Researcher: The target is an EthD domain-containing protein from a Chloroflexota bacterium, with the sequence MLAYVFWHWPSSNVEAGEYDHLLRRFHAALGDAAPPGFRGSVVFRVAGNAPWLGGTPAYADWYLVDGSAALDPLNVAAVSGACQAPHDQVARAADKGVGSLLALRGERADIAAARLSTWLAKPKGMPYDEFYAATQAVLGPARGTLWRRQMVLGPTPEFGILSAEPVPLQDAFQPLQLELSAL

The starting minibinder is MWRLLIGDIELKFSEEEVEEAKEKVERLARSQENGSGDLSMEEYLRLFDSLIKSNGTSIEDLMKSGYSEESIVEAFKSLLRAFRIQERFFFGR

Computed backbone of the complex, before any changes:
Amino acid sequence: MLAYVFWHWPSSNVEAGEYDHLLRRFHAALGDAAPPGFRGSVVFRVAGNAPWLGGTPAYADWYLVDGSAALDPLNVAAVSGACQAPHDQVARAADKGVGSLLALRGERADIAAARLSTWLAKPKGMPYDEFYAATQAVLGPARGTLWRRQMVLGPTPEFGILSAEPVPLQDAFQPLQLELSAL
Amino acid sequence: MWRLLIGDIELKFSEEEVEEAKEKVERLARSQENGSGDLSMEEYLRLFDSLIKSNGTSIEDLMKSGYSEESIVEAFKSLLRAFRIQERFFFGR
């Protein structure tokens, strides 16, 4: 499973409540379009500071797909038919944004319950199997999912954890925690 | 700048490099006579090899690092798909 994650924020002349409304309309229309290989989306309002967030309030859209081939029909659906007008309204209201493509590492979970995203890096020289063992040990208690940046615009550290509860991580992973509120 | 991670290997591309590669792939795909509208694995490997020269590496170097031709081609396709989404889906460039 892949997630296309889009970080964005509204233009300064757009009220946050209006932006939320436009986002809900777009994601509802996209869910109704249900392009092949699309498994749903979640919009989070993001609280906290990160180097890749260029505006306030900040948002993260998570688009879940079966694989990279599903990105093509998703792209078409999002700018077509019943999605076109809602898409264009959000796009005009947005100031800027940046995207990432992440791969799920482990079992599927419902990401809509997430309250935190914790961004972290594997220390240079640590084997990946050691890193995965250390992170896997803390996912269960936190109801967390581990995501690895696959490619394309990587403003974030290599790894992200979505979780309902805080994840206790060693300082060597350089964890950066952001609070999430699902719309 | 566009970044592509293949395991521990980080490749970096300018926006212009990715756009040029995308246009080459799309142009070649439109000219295919077999009805698939897609390139062969060998065609993808050739185009990606040309793109990654800017990073001082090659398809041969990636394969020596333990990556299959199939995984290398999937990484390249995913780069192009994500570039298309960001250019058209969110910003309308």
């Amino acid at each position: 499973m892949l997630a296309y994650v889009f970080w964005h924020w509204p233009s300064s002349n757009v009220e946050a409540g209006e932006y939320d409304h436009l986002l809900r309309r777009f994601h509802a229309a996209l869910g109704d379009a249900a392009p092949p290989g699309f498994r749903g989306s979640v919009v989070f309002r993001v609280a906290g500071n990160a180097p890749w967030l260029g505006g306030t309030p900040a948002y993260a859209d998570w688009y879940l797909v079966d694989g990279s081939a599903a990105l093509d029909p998703l792209n078409v659906a999002a700018v077509s038919g019943a999605c076109q007008a809602p898409h264009d309204q959000v796009a005009r209201a947005a100031d800027k944004g940046v995207g990432s493509l992440l791969a799920l590492r482990g079992e599927r979970a419902d990401i809509a319950a997430a309250r935190l995203s914790t961004w972290l890096a594997k220390p240079k020289g640590m084997p990946y199997d050691e890193f995965y063992a250390a992170t896997q040990a803390v996912l269960g208690p936190a109801r967390g999912t581990l995501w690895r940046r696959q490619m394309v615009l990587g403003p974030t550290p290599e790894f992200g954890i979505l979780s309902a509860e805080p994840v206790p991580l060693q300082d060597a992973f350089q964890p950066l925690q952001l609070e999430l509120s699902a719309l | 700048m566009w970044r592509l991670l293949i395991g521990d290997i980080e490749l970096k591309f300018s926006e212009e490099e990715v756009e040029e590669a995308k246009e080459k792939v799309e142009r070649l795909a439109r000219s295919q006579e077999n009805g698939s509208g897609d390139l062969s694995m060998e065609e993808y490997l050739r185009l990606f090899d040309s793109l990654i020269k800017s990073n001082g590496t090659s398809i041969e170097d990636l394969m020596k690092s333990g990556y299959s031709e199939e995984s290398i081609v999937e990484a390249f396709k995913s780069l192009l798909r994500a570039f298309r989404i960001q250019e058209r889906f969110f910003f309308g460039r």

Modeller: All the structures and binding effects here are predicted by computation, and none is measured.

Researcher: The first candidate is G7D. The binder's Gly7, in a loop, hydrogen-bonds through its backbone to the target's Arg148. What happens?

Modeller: Affinity is expected to stay about the same, so the starting design remains the reference. Asp7 keeps the bond, which needs no particular side chain.

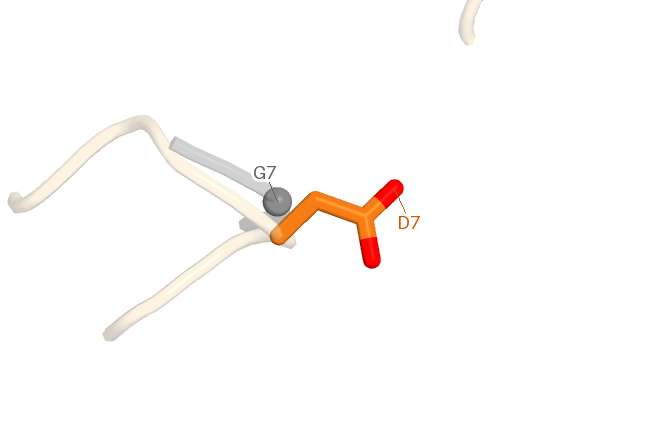
G7D with the old binder laid onto the new pose and no target residue near enough to draw; close-ups show old side chains in gray, new ones in orange and target residues in blue. The close-ups each come from a single predicted structure, whose polar contacts are dashed; a bond that most other predictions lack is treated as absent in the text.

Researcher: What about D8L? Asp8, in the same loop, rests against the target's Tyr128.

Modeller: That is expected to reduce affinity sharply. The binder has no reliable placement, so there are no new contacts to read. This loop may need a small polar or acidic side chain so near the target's Arg148.

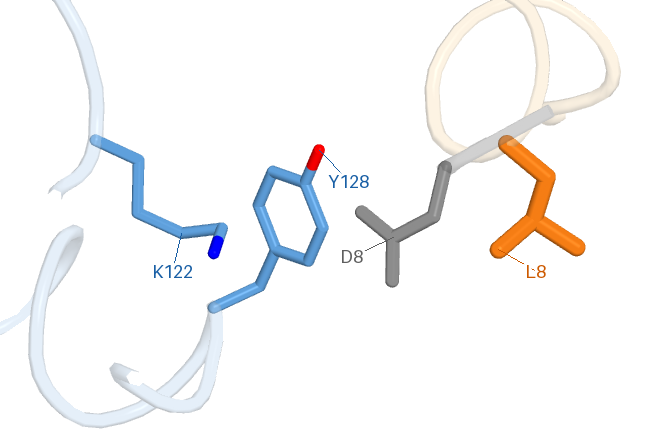
D8L with the target's Lys122 and Tyr128.

Researcher: And L79E? Leu79, in the binder's fourth helix, lies against the target's Met151.

Modeller: Reduced affinity is expected, and the binding position becomes uncertain. Burying a carboxylate against a greasy methionine is probably costly.

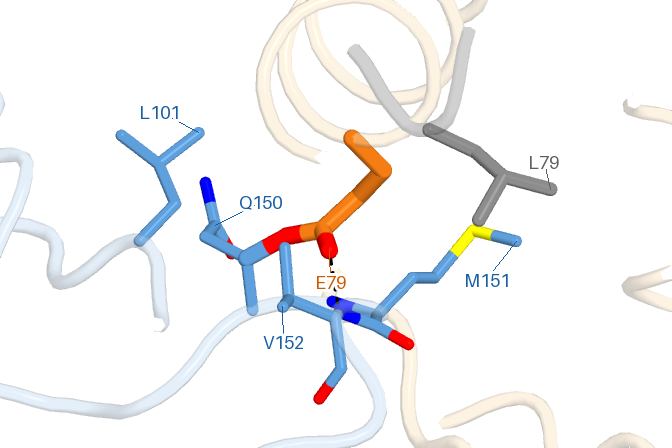
L79E with the target's Leu101, Gln150, Met151 and Val152.

Researcher: R81E is in that helix too. Arg81 lies along a target helix at Ser68, Ala69, Leu71 and Asp72, with a hydrogen bond to Ser68 and a salt bridge to Asp72.

Modeller: The edit is expected to reduce affinity, and no dependable pose emerges. Glutamate would face Asp72 with a like charge, presumably turning attraction into repulsion.

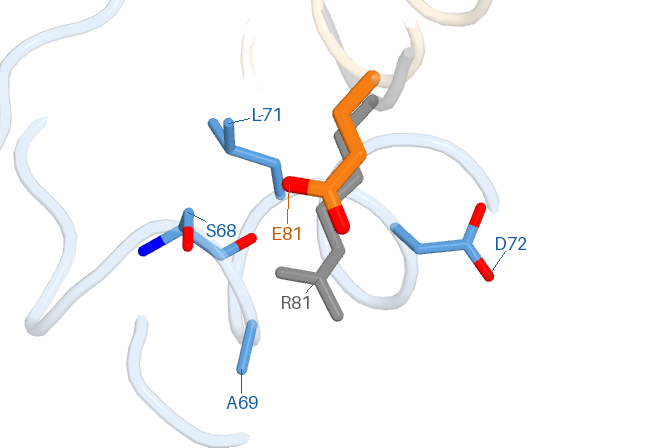
R81E with the target's Ser68, Ala69, Leu71 and Asp72.

Researcher: Glu74, earlier in the fourth helix, also hydrogen-bonds to the target's Ser68. How does E74W fare?

Modeller: It is expected to reduce affinity, again without a trustworthy pose. Tryptophan cannot accept that hydrogen bond as glutamate does, and may be too bulky here.

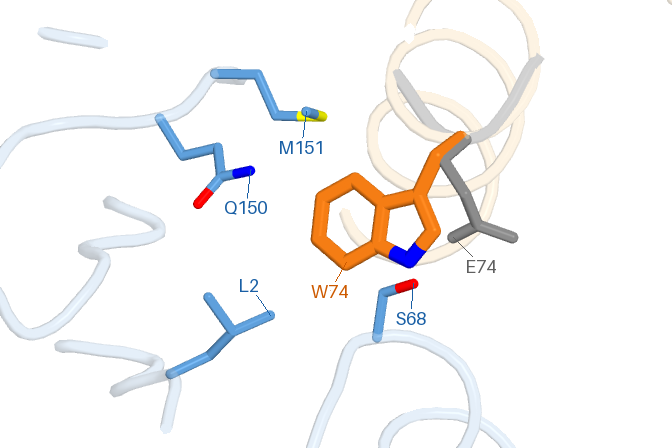
E74W laid onto the earlier design's pose, with the target's Leu2, Ser68, Gln150 and Met151.

Researcher: Next is E20D, in the binder's first helix. Glu20 has no lasting contact with the target.

Modeller: This one is expected to enhance affinity and becomes the reference. Asp20 also stays off the target, while the binder's Arg3 gains a hydrogen bond to the backbone of the target's Gly154. The contacts leave the link unexplained.

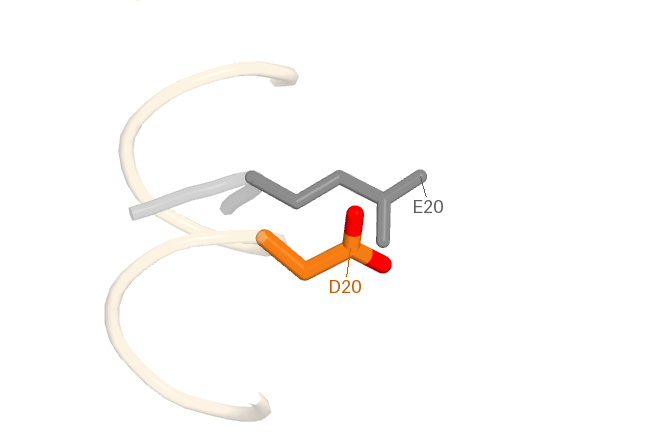
E20D, with no target residue near enough to draw.

Researcher: What of S78A/R88S/F91A, all in the fourth helix? Ser78 hydrogen-bonds to the target's Ser68, Arg88 grazes its Asn75, Val79 and His87, and Phe91 packs against its Phe6, Lys96 and Gly97.

Modeller: Together they are expected to enhance affinity, and all three enter the reference. Ala78 only brushes the target's Ser68 and Leu101, Ser88 hydrogen-bonds to its Asn75, and the binder's Ala91 makes no persistent contact. The binder's Phe89 leaves the target's Tyr63 and Ala78 for its Phe6, Ala91 and Ala94. Smaller neighbors may let that ring settle better, but no single edit can take the credit.

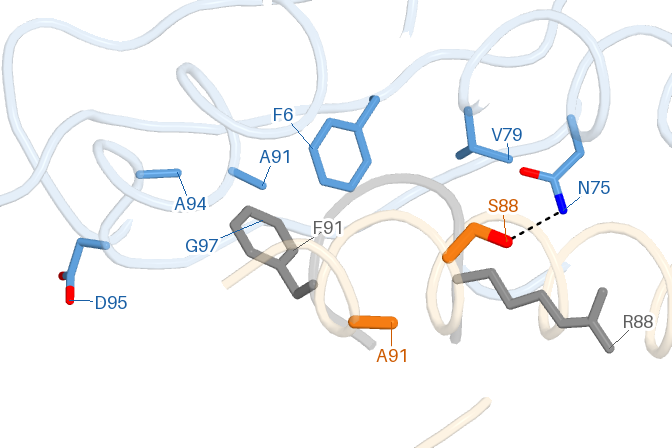
R88S/F91A with the target's Phe6, Asn75, Val79, Ala91, Ala94, Asp95 and Gly97.

Researcher: Then R81Q/I85V/R93Y. Arg81 has its salt bridge to the target's Asp72, and Ile85, one helical turn on, nestles against the target's Tyr4, Leu71 and Asn75. Arg93, at the binder's tail, hydrogen-bonds to the target backbone at Ala91, Ala94 and Asp95.

Modeller: The set is expected to reduce affinity greatly, and the binder's placement is unresolved. Glutamine lacks the positive charge, valine fills less space, and tyrosine has fewer hydrogen-bond donors. Any of these could contribute.

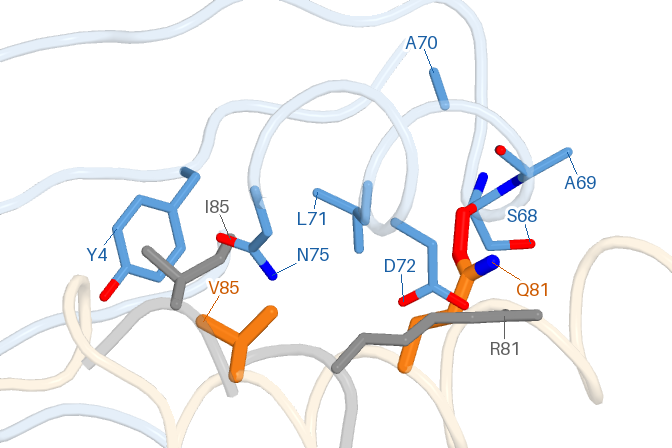
R81Q/I85V with the target's Tyr4, Ser68, Ala69, Ala70, Leu71, Asp72 and Asn75.

Researcher: How about L5D, in the binder's first strand? In the reference, Leu5 only skims the target's Arg149 and Gln150.

Modeller: Enhanced affinity is expected, making this the reference. Asp5 forms a salt bridge with Arg149, packs against Gln150 and pairs with it backbone to backbone. The binder's Gln86 also gains contacts with the target's Gly97 and Leu153. An acid likely suits this arginine-bearing strand better than a loosely engaged leucine.

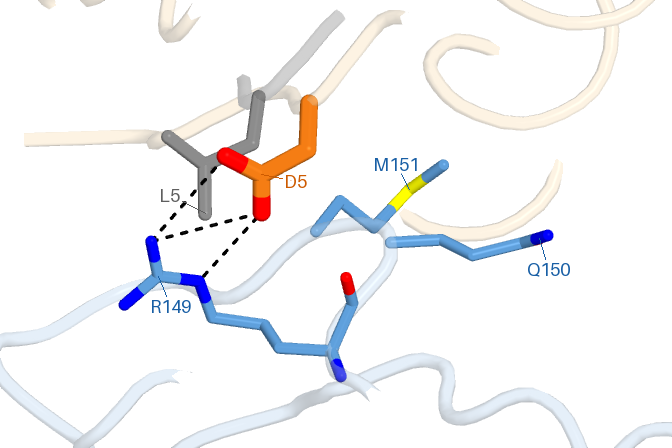
L5D with the target's Arg149, Gln150 and Met151.

Researcher: And I85D, where the binder's Ile85 sits against the target's Tyr4, Leu71 and Asn75?

Modeller: That is expected to reduce affinity severely, with no credible pose. This largely hydrophobic patch probably cannot compensate for stripping water from a charged group.

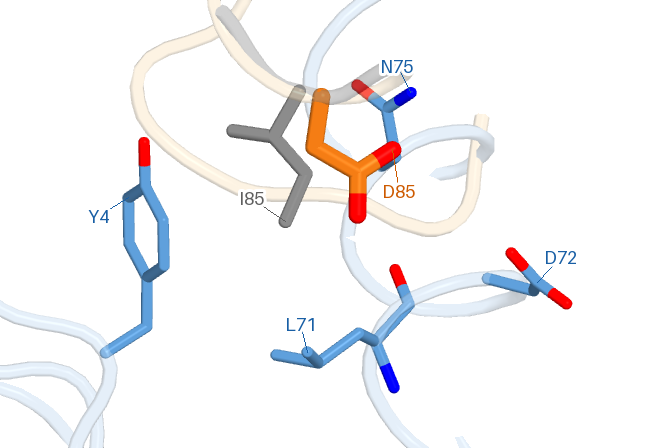
I85D laid onto the earlier design's pose, with the target's Tyr4, Leu71, Asp72 and Asn75.

Researcher: R3T is in the first strand. Arg3 packs against the target's Val152, pairs with its backbone and lies close to the target's Arg149.

Modeller: The edit is expected to enhance affinity and joins the reference. Thr3 keeps the backbone pairing, though the Val152 packing goes, as does the salt bridge from the binder's Arg84 to the target's Asp72. Removing a positive charge beside Arg149 plausibly helps, and threonine is well suited to strands.

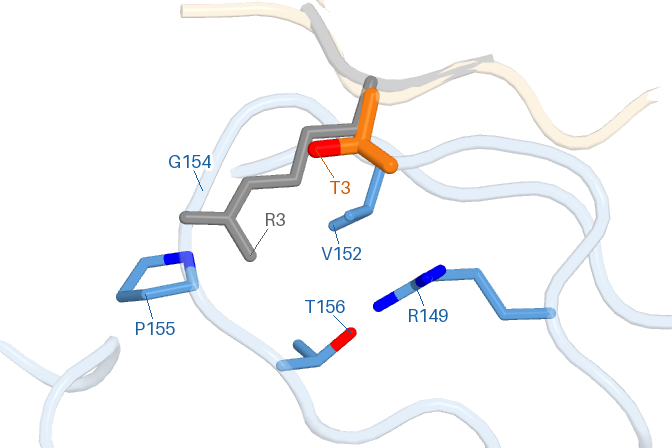
R3T with the target's Arg149, Val152, Gly154, Pro155 and Thr156.

Researcher: What does G7D do in this reference? Gly7 still has its backbone bond to the target's Arg148.

Modeller: Here it is expected to reduce affinity markedly. The bond survives, but the binder's Leu4 loses the target's Met151, and its Gln86 loses the bond to the target's Gly97. Since the same edit is neutral in the starting design, context evidently matters. Perhaps Asp7 now crowds too much negative charge between the binder's Asp5 and Asp8.

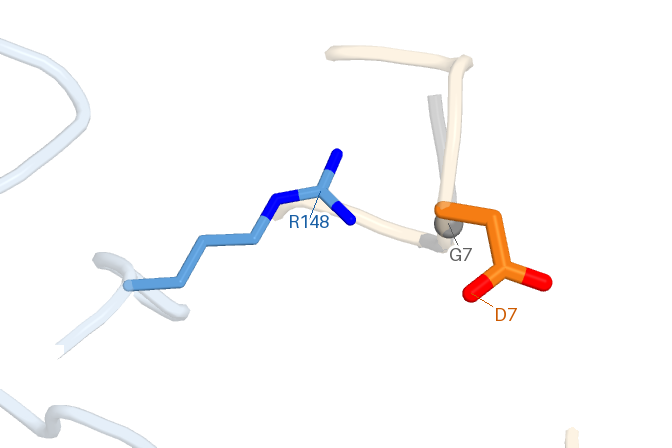
G7D with the target's Arg148.

Researcher: Consider W2I/L4I/F89E. In the first strand, Trp2 covers the target's Val152 and Leu153, and Leu4 meets its Met151. Phe89 sits among the target's Phe6, His87, Val90, Ala91 and Ala94.

Modeller: These are expected to reduce affinity substantially. Ile2 retains only Leu153, and Ile4 still meets Met151. Glu89 loses the ring's packing and makes just a backbone hydrogen bond to His87, while the binder's Met1 unpairs from the target's Gly154. A charge in place of the ring is a plausible cause, but its effect is not isolated.

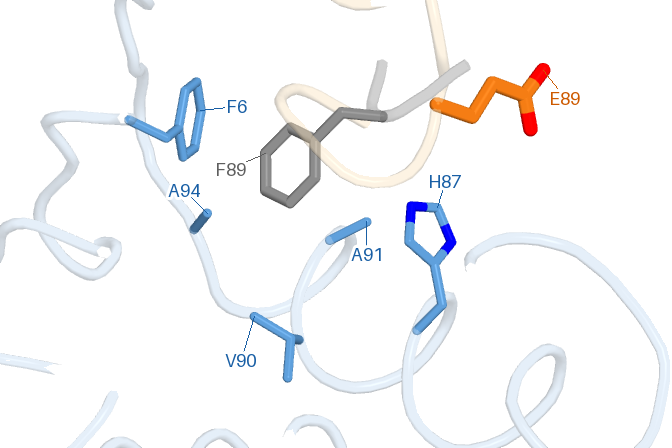
F89E with the target's Phe6, His87, Val90, Ala91 and Ala94.

Researcher: What about L4N, changing only the binder's leucine against the target's Met151?

Modeller: It is expected to reduce affinity steeply. The binder shifts, Asn4 bonds through its backbone to the target's Arg148, and the binder's Met1 and Trp2 lose their hold on the target strand. New salt bridges to the target's Arg105 and Lys122 apparently do not compensate. A hydrophobic side chain here likely keeps the strand aligned.

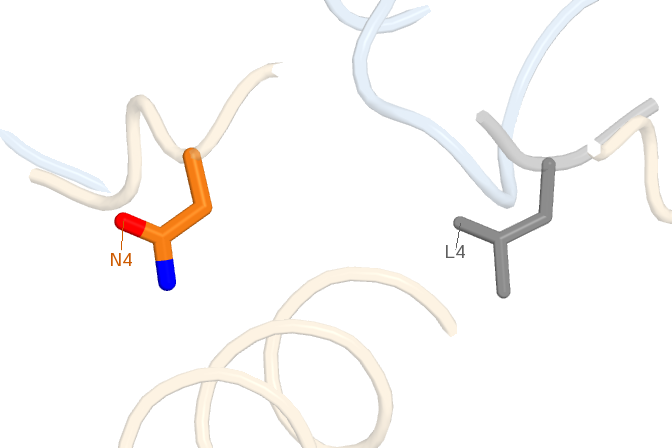
L4N with the old binder laid onto the new pose and no target residue near enough to draw.

Researcher: And Q86W, in the fourth helix? Gln86 hydrogen-bonds to the target backbone at Gly97 and Gly99 and touches the target's Leu153.

Modeller: Little change in affinity is expected, and the reference stands. Trp86 keeps the Gly97 bond and Leu153 contact but not the Gly99 bond. Added packing elsewhere, such as the binder's Phe90 on the target's Phe6, may offset that.

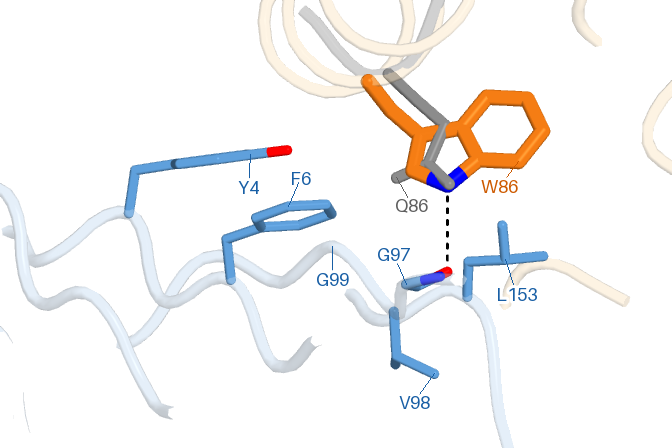
Q86W with the target's Tyr4, Phe6, Gly97, Val98, Gly99 and Leu153.

Researcher: Glu15, in the binder's first helix, also leans on the target's Leu153. What does E15L do?

Modeller: It is expected to reduce affinity. Leu15 still touches Leu153, so the contacts offer no clear reason.

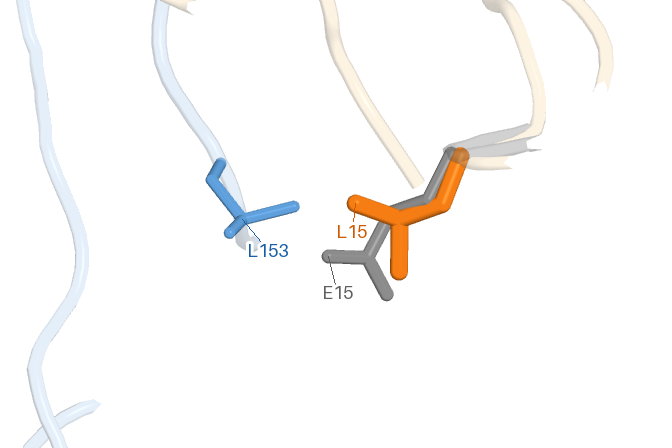
E15L with the target's Leu153.

Researcher: How does L4F fare, with a ring replacing the leucine on the target's Met151?

Modeller: Affinity is expected to be essentially unchanged, so Leu4 stays. Phe4 keeps the Met151 contact, and the binder's Trp2 joins it there. Unlike asparagine, phenylalanine preserves the hydrophobic surface this position seems to need.

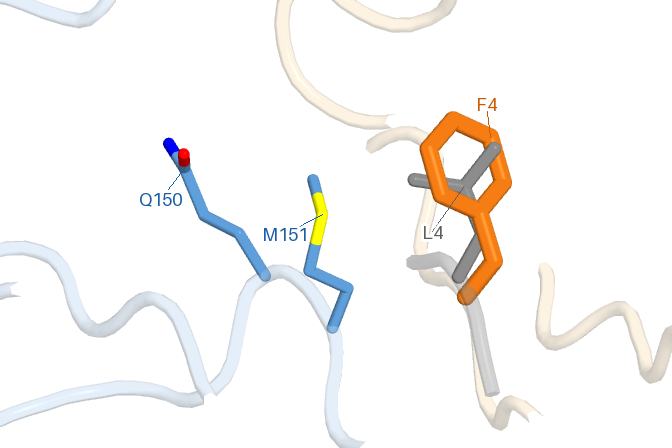
L4F with the target's Gln150 and Met151.

Researcher: Which design is best overall?

Modeller: The one carrying R3T/L5D/E20D/S78A/R88S/F91A. It is expected to enhance affinity greatly over the start, and its interface is confidently predicted. Its sequence is MWTLDIGDIELKFSEEEVEDAKEKVERLARSQENGSGDLSMEEYLRLFDSLIKSNGTSIEDLMKSGYSEESIVEAFKALLRAFRIQESFFAGR

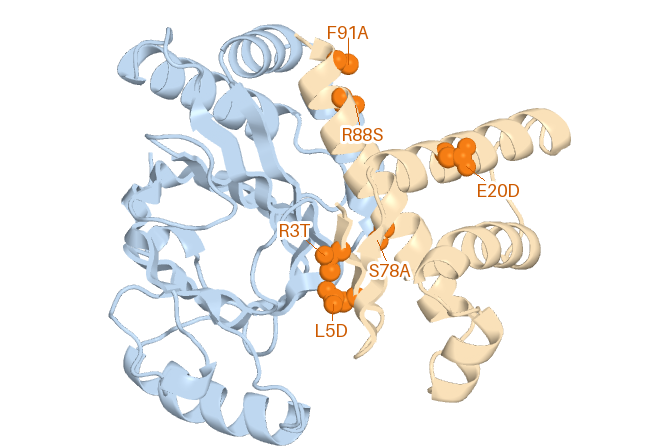
The whole final complex, with the target in pale blue, the binder in pale orange and side chains that differ from the start as orange spheres.

Researcher: So what does this target want from a binder?

Modeller: The predictions favor a binder strand paired with the target's Gln150, Val152 and Gly154. Near the target's Arg148 and Arg149, they favor acids at binder positions 5 and 8, uncharged threonine at 3 and glycine at 7. The target's Met151 suits hydrophobic side chains at binder positions 4 and 79.

Along the binder's fourth helix, they favor Glu74 toward the target's Ser68, Arg81 toward its Asp72, and Ile85 against its Tyr4 and Leu71. On less direct evidence, they also favor a ring at binder position 89 near the target's Phe6, with small neighbors at 88 and 91. They disfavor polar or charged groups on the hydrophobic patches, like charges facing each other, and an extra acid at position 7 in the improved design.